# Reshaping a minibinder for a Rha family transcriptional regulator

Let's begin with the surface our binder covers: a mostly helical, hydrophobic patch, edged with charged side chains, on a Rha family transcriptional regulator from the Bacillus cereus group. Nothing here is measured; every structure and outcome is predicted.

Here is the target, possibly one domain of the protein: MSRLQAIQHPVSHLVFLEGNDLVTDSLTVADVFNKRHADVLKSIESLNCSKEFSERNFSLAEYKDAQQKIRPKYLLKRDGLMFWLWDIRVKELLK

And here is our 63-residue, three-helix starting binder: MFEKLKELFLILLEDAAKTGEYDEEMQEMYESMKEGEAEYGEEGKELFRIFEPYFEVMSKAAQ

The two are predicted to dock like this:
Amino acid sequence: MSRLQAIQHPVSHLVFLEGNDLVTDSLTVADVFNKRHADVLKSIESLNCSKEFSERNFSLAEYKDAQQKIRPKYLLKRDGLMFWLWDIRVKELLK
Amino acid sequence: MFEKLKELFLILLEDAAKTGEYDEEMQEMYESMKEGEAEYGEEGKELFRIFEPYFEVMSKAAQ
């Protein structure tokens, strides 16, 4: 731990630094919010945002599950995660 | 779960304030939140209140 950096991120299990950017992935999002990974994937794909925003802030990637099957996931940048959180909760909170 | 959501928003907004940069569509999101505020339930209003000072404070802090 650096002597110059005393501040810690309280949700280190959800987000981590990659360079200077906070990032996460859809598997971690699903785990933290107790959602099915498939449901998280669908929610990202249905966000009410521009295509350009999605391309800047969400990246498709792959992972191997416990059964060695290749499956898709998203990598989310900070702003993508923030938009996702707002869009999901706003849809539910407006009613 | 809502408390965890609030904590996460605060962490992300503080990071945005620290870097001084965020996607231009985040400003559009904030303005949409402001327009819809009157129709939110209590949790939605609380989320808007969390966002509001960061967008305004970040403009000041970038000086």
């Amino acid at each position: 731990m650096s002597r110059l950096q005393a501040i810690q991120h309280p949700v280190s299990h959800l987000v981590f630094l990659e360079g200077n950017d906070l990032v996460t992935d859809s598997l971690t999002v699903a785990d933290v919010f107790n959602k099915r990974h498939a449901d998280v994937l669908k929610s990202i794909e249905s966000l009410n945002c521009s295509k350009e925003f999605s391309e800047r802030n969400f990246s498709l990637a792959e992972y191997k599950d416990a059964q060695q099957k290749i499956r898709p996931k998203y990598l989310l940048k900070r702003d993508g995660l923030m938009f996702w959180l707002w869009d999901i909760r706003v849809k539910e909170l407006l009613k | 779960m809502f408390e965890k959501l609030k904590e996460l928003f605060l962490i992300l907004l503080e990071d945005a304030a620290k870097t001084g940069e965020y996607d231009e569509e985040m400003q559009e999101m904030y303005e949409s939140m402001k327009e819809g505020e009157a129709e939110y339930g209590e949790e939605g209003k609380e989320l808007f209140r969390i966002f509001e000072p960061y967008f305004e404070v970040m403009s000041k802090a970038a000086q």

The binder's first two helices lie against target Leu81, Met82, Leu85 and Trp86, while the loop between them meets target Arg56, Arg78 and Asp79. Each candidate carries substitutions in the binder and is compared with the parent sequence, the best design so far.

## E24D/E43D/F51M

Taken together, E24D/E43D/F51M appears binding-neutral in the prediction. Binder positions 24 and 43 hardly engage the target with either acid. Met51 gives up Phe51's packing on target Met82, so that contact seems dispensable here. We keep the parent sequence.

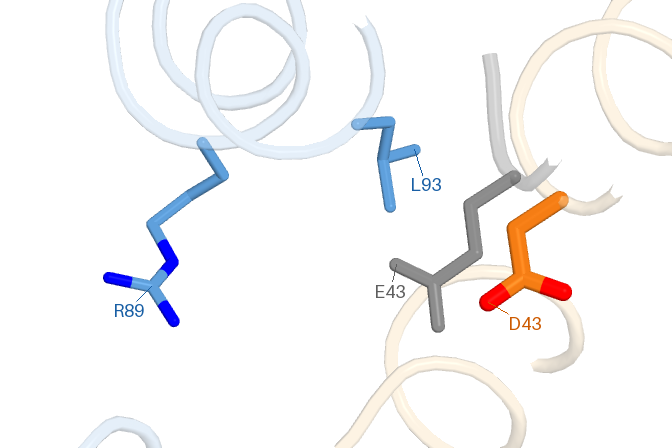
E43D near target Arg89 and Leu93, with the old side chain gray, the new one orange and target residues blue. The close-ups each come from a single predicted structure, whose polar contacts are dashed; some don't hold up in repeat predictions, and the text doesn't count them.

## F9V/L12R/E39L

For F9V/L12R/E39L, the predicted binding outlook is strongly negative, and no reliable pose emerges. In the parent's first helix, Phe9 and Leu12 cover the hydrophobic patch around target Met82. Valine shortens one; arginine puts positive charge beside target Arg78. Either could hurt, whereas binder Glu39 is only peripheral.

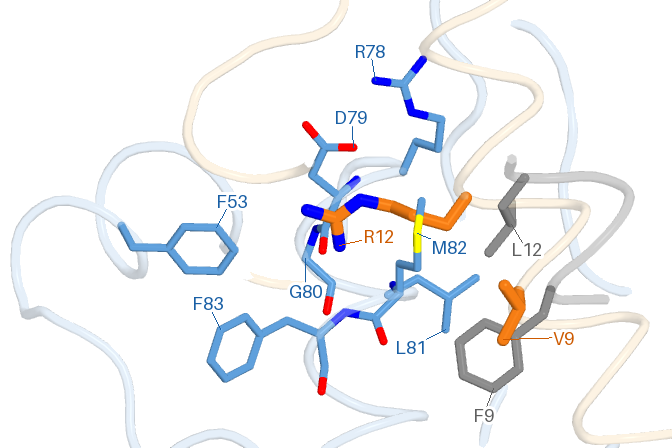
L12R and F9V laid onto the earlier pose, near target Arg78, Leu81 and Met82.

## D23I/M33A

Predicted affinity following D23I/M33A turns out far lower, with no dependable pose. The parent's loop residue Asp23 forms a salt bridge with target Arg56 and hydrogen-bonds to target Asn57; isoleucine's side chain can do neither. Alanine also removes the reach that lets binder Met33 touch target Trp86.

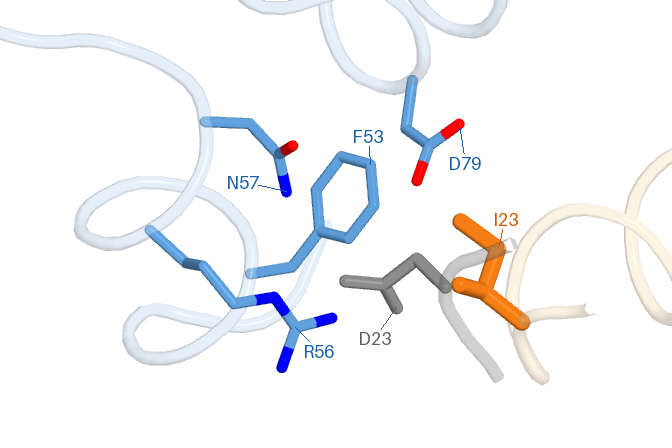
D23I among target Phe53, Arg56, Asn57 and Asp79.

## Y30W/S32Q

Set against the parent sequence, Y30W/S32Q shows superior predicted binding, and we carry it forward. In the binder's second helix, position 30 makes no lasting contact either way, and Gln32 only grazes target Trp86. Binder Leu8, Met26 and Met29 gain hydrophobic contacts, so the benefit may be indirect.

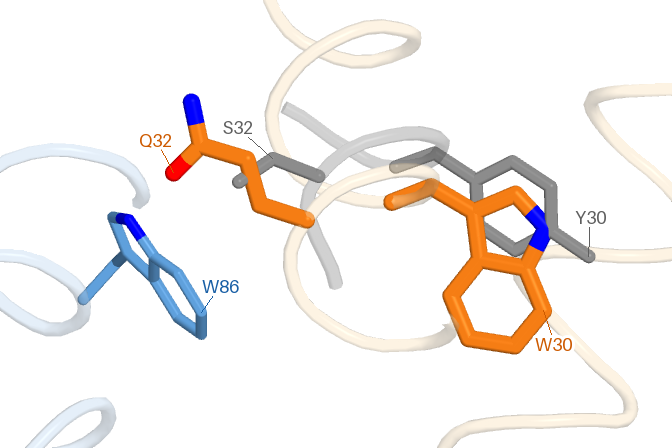
S32Q and Y30W, shown with target Trp86.

## L12A/E25I/E31K

For L12A/E25I/E31K, the computed call is much worse, without a trustworthy pose. Alanine is too short to replace binder Leu12 against target Arg78, Leu81 and Met82, and isoleucine cannot reproduce binder Glu25's hydrogen bonds to target Ser50. The parent's Glu31 has no regular partner, making it a less likely culprit.

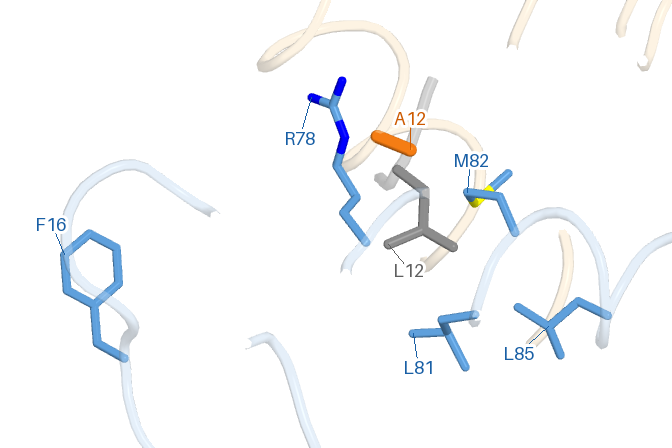
L12A beside target Arg78, Leu81 and Met82.

## M1Y/M26Y/G44W

As a set, M1Y/M26Y/G44W is predicted to disfavor binding heavily, and its placement is uncertain. The parent's flexible Met26 nestles among target Phe53, Asp79, Met82 and Phe83, where a rigid ring may not fit. The other two substitutions add bulk at the margins.

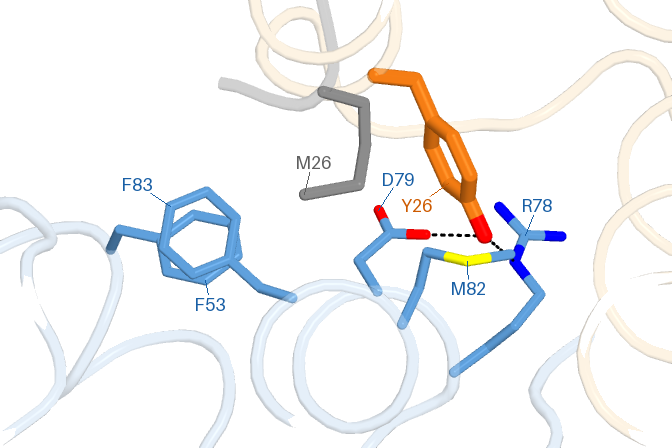
M26Y among target Phe53, Asp79, Met82 and Phe83.

## M1F/E25V/M29L

The modelled outlook for M1F/E25V/M29L is negative. Binder Phe1 gains target Phe33, and Leu29 trades target Met82 for Phe83. Binder Val25 still touches target Phe53 but loses both hydrogen bonds to Ser50, a plausible cost that the added packing doesn't repay.

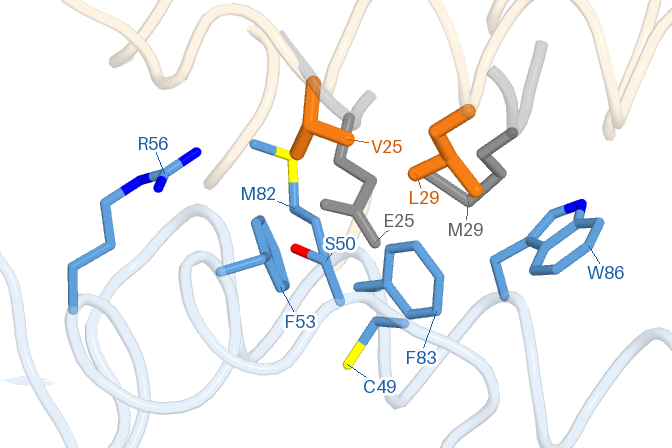
E25V and M29L near target Ser50, Phe53, Phe83 and Trp86.

## Q32W/G41F

Expected affinity following Q32W/G41F drops sharply, and no convincing pose remains. The parent's Gln32 just brushes target Trp86, while its loop residue Gly41 makes a backbone hydrogen bond with target Leu94. Large rings may crowd this edge or distort the loop.

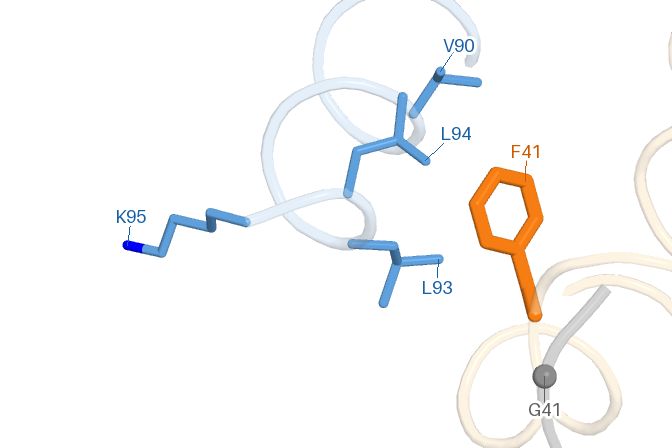
G41F near target Leu93, Leu94 and Lys95.

## K4E/L5I/Y40F

Beside the parent sequence, K4E/L5I/Y40F is inferior in predicted binding. Binder Glu4 loses lysine's hydrogen bond to the target Val32 backbone, and branched Ile5 no longer reaches target Leu85 or Val90. Binder Phe40 adds target Trp86, but the neighboring backbone bond to target Leu94 disappears. The cost may be shared.

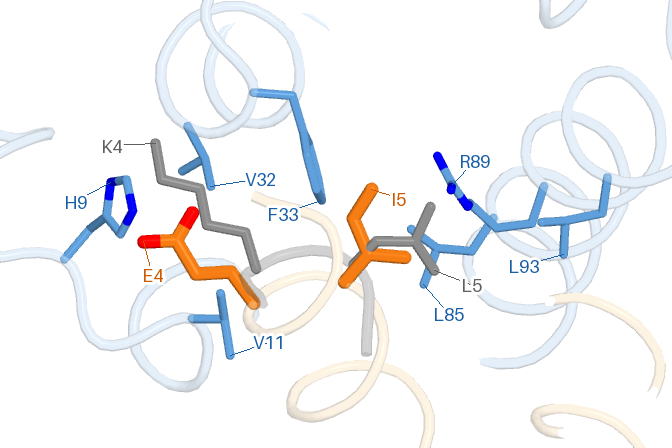
L5I and K4E near target Val11, Val32, Phe33 and Leu85.

## T19R/E21Y/D23W

On T19R/E21Y/D23W, the prediction says far worse. Binder positions 19 and 21 lose their hydrogen bonds to target Arg78, Trp23 holds none of aspartate's partners, and binder Glu25 lets go of target Ser50. The polar network around this loop seems to unravel together.

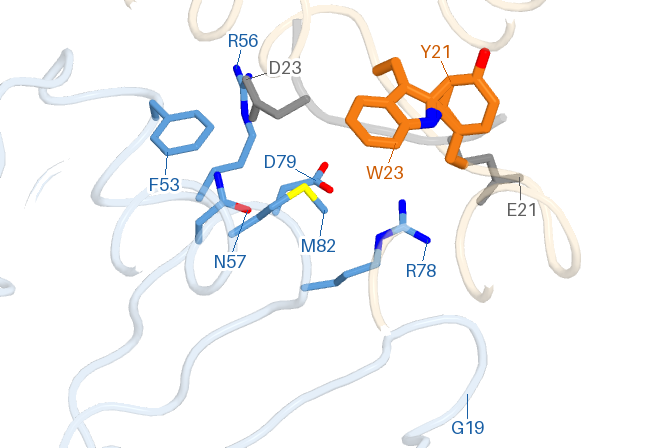
D23W and E21Y near target Arg56, Asn57, Arg78 and Asp79.

## M1S/L8A/F9M

Together, M1S/L8A/F9M appears to favor binding in the model, and it becomes the parent sequence. Binder Ser1 stays marginal, Ala8 retains only glancing contacts, and Met9 keeps phenylalanine's hold on target Met82, Leu85 and Trp86 but not Val90. Smaller side chains might seat the helix more comfortably, though the contacts don't explain the gain.

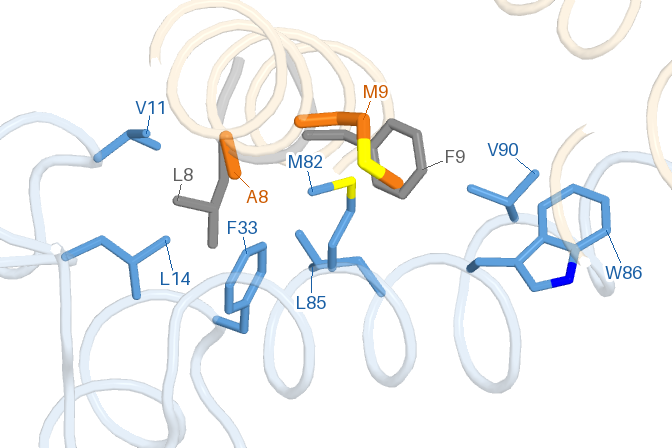
L8A and F9M near target Leu14, Phe33, Met82, Leu85 and Trp86.

## K4I/I11L/F51L

For K4I/I11L/F51L, the predicted outlook is neutral, so the parent sequence stays. Binder Ile4 keeps target Phe33 but forfeits lysine's hydrogen bonds to the target backbone. Binder Leu11 settles on target Val11, perhaps compensating, and position 51 remains out of steady contact.

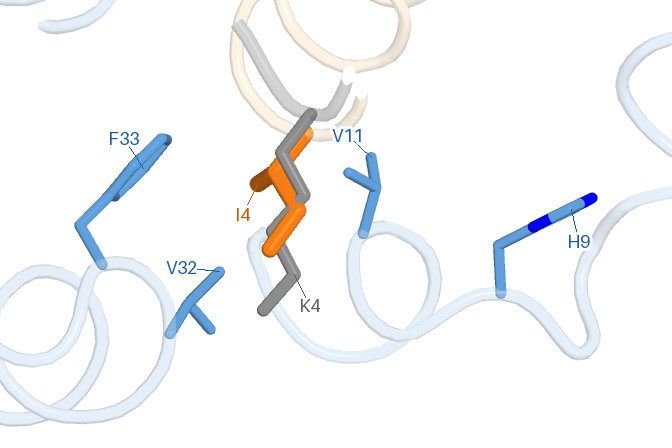
K4I near target His9, Val11, Val32 and Phe33.

## A16K/Y22N/M33L

Computed affinity following A16K/Y22N/M33L is much lower. Binder Lys16 gains a salt bridge to target Asp79, but crowds the like-charged Arg78, and binder Asp23 loses target Arg56. The new bridge may disturb an existing network. Binder Asn22 sheds only faint contacts, while Leu33 preserves packing on target Trp86.

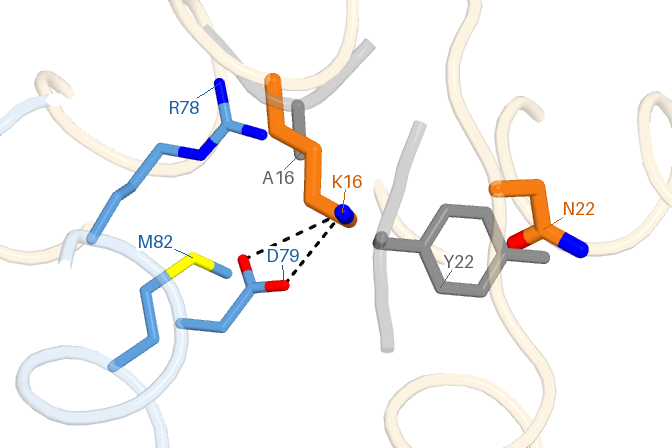
A16K and Y22N near target Arg78, Asp79 and Met82.

## E25P/Y40F

Compared with the parent sequence, E25P/Y40F is far inferior in modelled binding. Binder Phe40 still rests on target Leu94. Pro25 keeps target Phe53 but loses the Ser50 hydrogen bonds, as valine did, and binder Asp23 now sits close to the like-charged target Asp79. That points toward position 25, without isolating it.

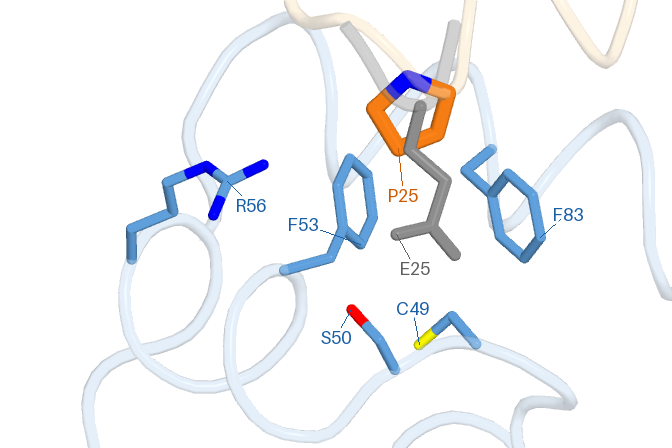
E25P beside target Ser50 and Phe53.

## L5F/A16R/Q32M

The predicted verdict on L5F/A16R/Q32M is much worse. Binder Phe5 exchanges target Val90 for Trp86, and Met32 makes no lasting contact. Like lysine, Arg16 bridges to target Asp79 while pressing against Arg78. Binder Asp23 loses its hydrogen bonds to target Asn57 and Asp79, again suggesting a disrupted loop.

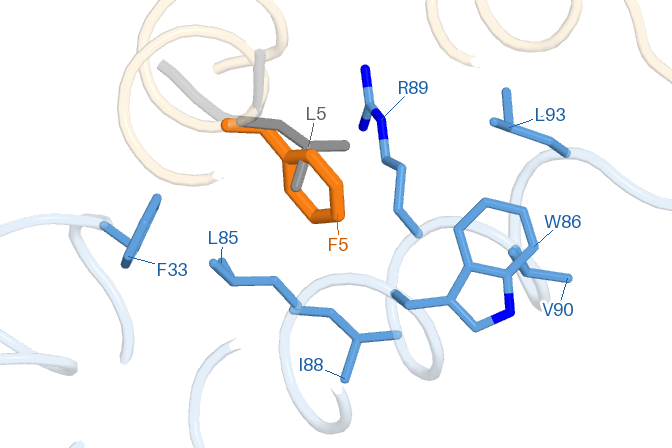
L5F near target Leu85, Trp86, Arg89 and Val90.

## I11H/D23Q/M33S

Collectively, I11H/D23Q/M33S is expected to disfavor binding severely, with no credible pose. Glutamine is polar, but lacks the charge binder Asp23 offers target Arg56. Serine also abandons binder Met33's hydrophobic contact with target Trp86, while histidine replaces a lightly engaged isoleucine.

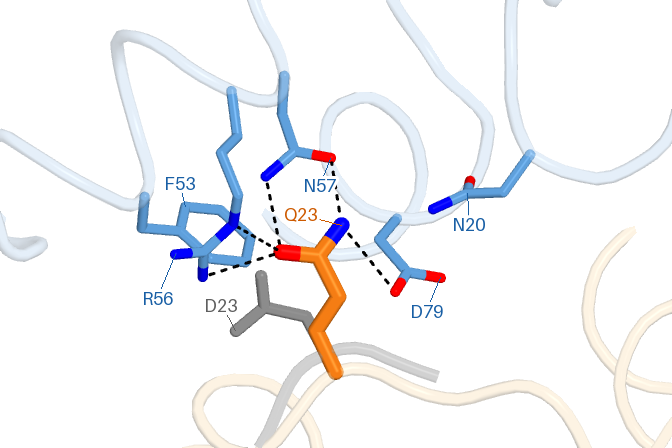
D23Q among target Phe53, Arg56, Asn57 and Asp79.

## K4I/G41D/G44D

For K4I/G41D/G44D, the computed outlook is strongly positive, and we adopt it. Where glycines only skimmed the surface, binder Asp41 bridges to target Lys95, and Asp44, in the third helix, to both Arg89 and Lys95. Binder Ile4 lies against target Val32 and Phe33. Since K4I also appears in a neutral candidate, charge pairing is the likelier explanation.

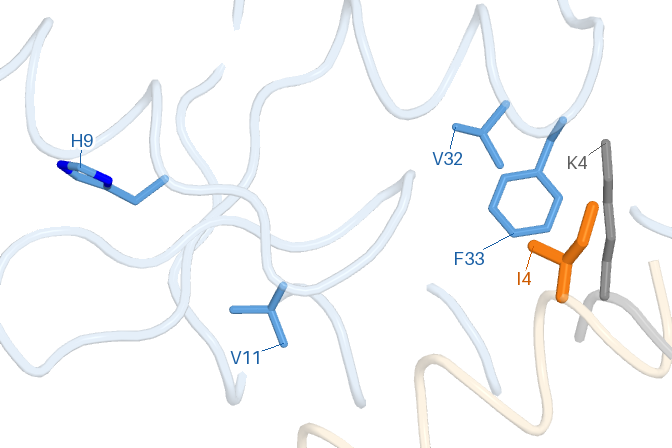
K4I beside target Val32 and Phe33.

## E39G/F51L

Modelled affinity following E39G/F51L falls steeply. Binder position 39 has no steady contact either way, and Leu51 keeps target Trp86 while adding Met82, so these contacts explain little. Glycine may loosen the second helix; elsewhere, binder Ser1 loses target Leu94, and Leu12 loses target Val15 and Leu22.

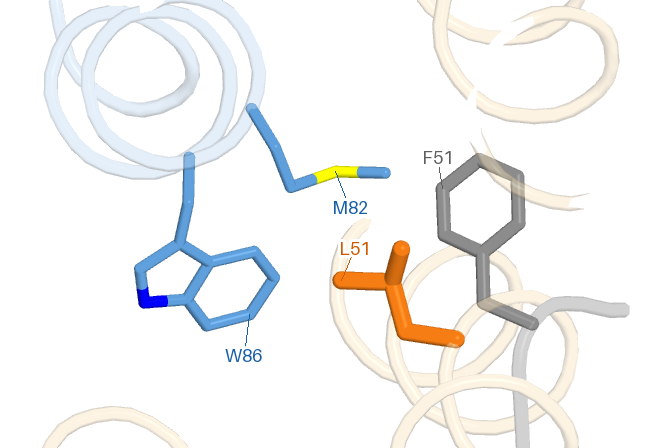
F51L beside target Met82 and Trp86.

## F2H/I11A/A16K

Against the parent sequence, F2H/I11A/A16K has far poorer predicted binding and no secure pose. Binder Phe2 is marginal in the parent, but Ile11 packs on target Val11, which alanine may not reach. Lys16 again brings positive charge toward target Arg78's position.

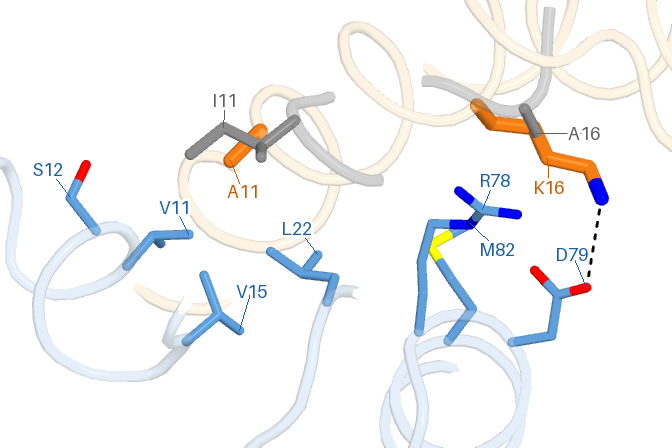
I11A and A16K near target Val11, Arg78 and Asp79.

## What this target wants

Our best design carries M1S/K4I/L8A/F9M/Y30W/S32Q/G41D/G44D and is predicted to bind far better than the start, with a confidently modelled interface.

Its sequence is: SFEILKEAMLILLEDAAKTGEYDEEMQEMWEQMKEGEAEYDEEDKELFRIFEPYFEVMSKAAQ

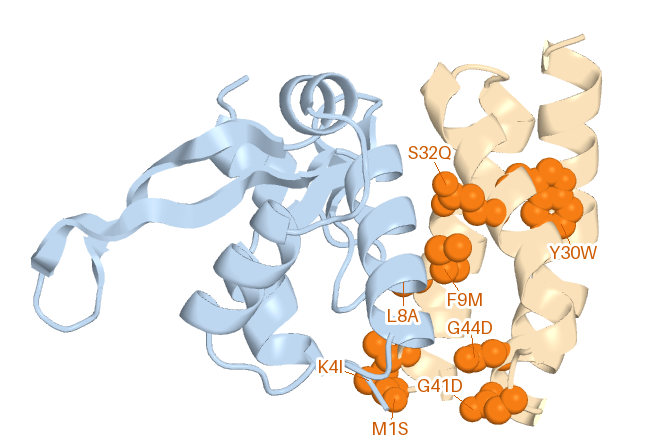
The final complex, target pale blue and binder pale orange, with side chains that differ from the start as orange spheres.

Substitutions always arrive in groups, so our lessons about single positions are inferences. The predictions favor a hydrophobic center: binder Leu5, Met9, Leu12, Met26, Met29 and Met33 over target Leu81, Met82, Phe83, Leu85 and Trp86. More bulk isn't automatically useful, and alanine suffices at binder position 8.

Around that center, they favor well-placed acids: binder Asp15 for target Arg78, Asp23 for target Arg56 and Asn57, Glu25 for target Ser50, and Asp41 and Asp44 for target Arg89 and Lys95.

They disfavor replacing binder Leu12, Asp23 or Glu25, adding positive charge at binder positions 12 or 16, and placing large rings at 26, 41 or 44. The favored binder covers the hydrophobic patch, meets its basic rim with acids, and leaves the loop's hydrogen bonds intact.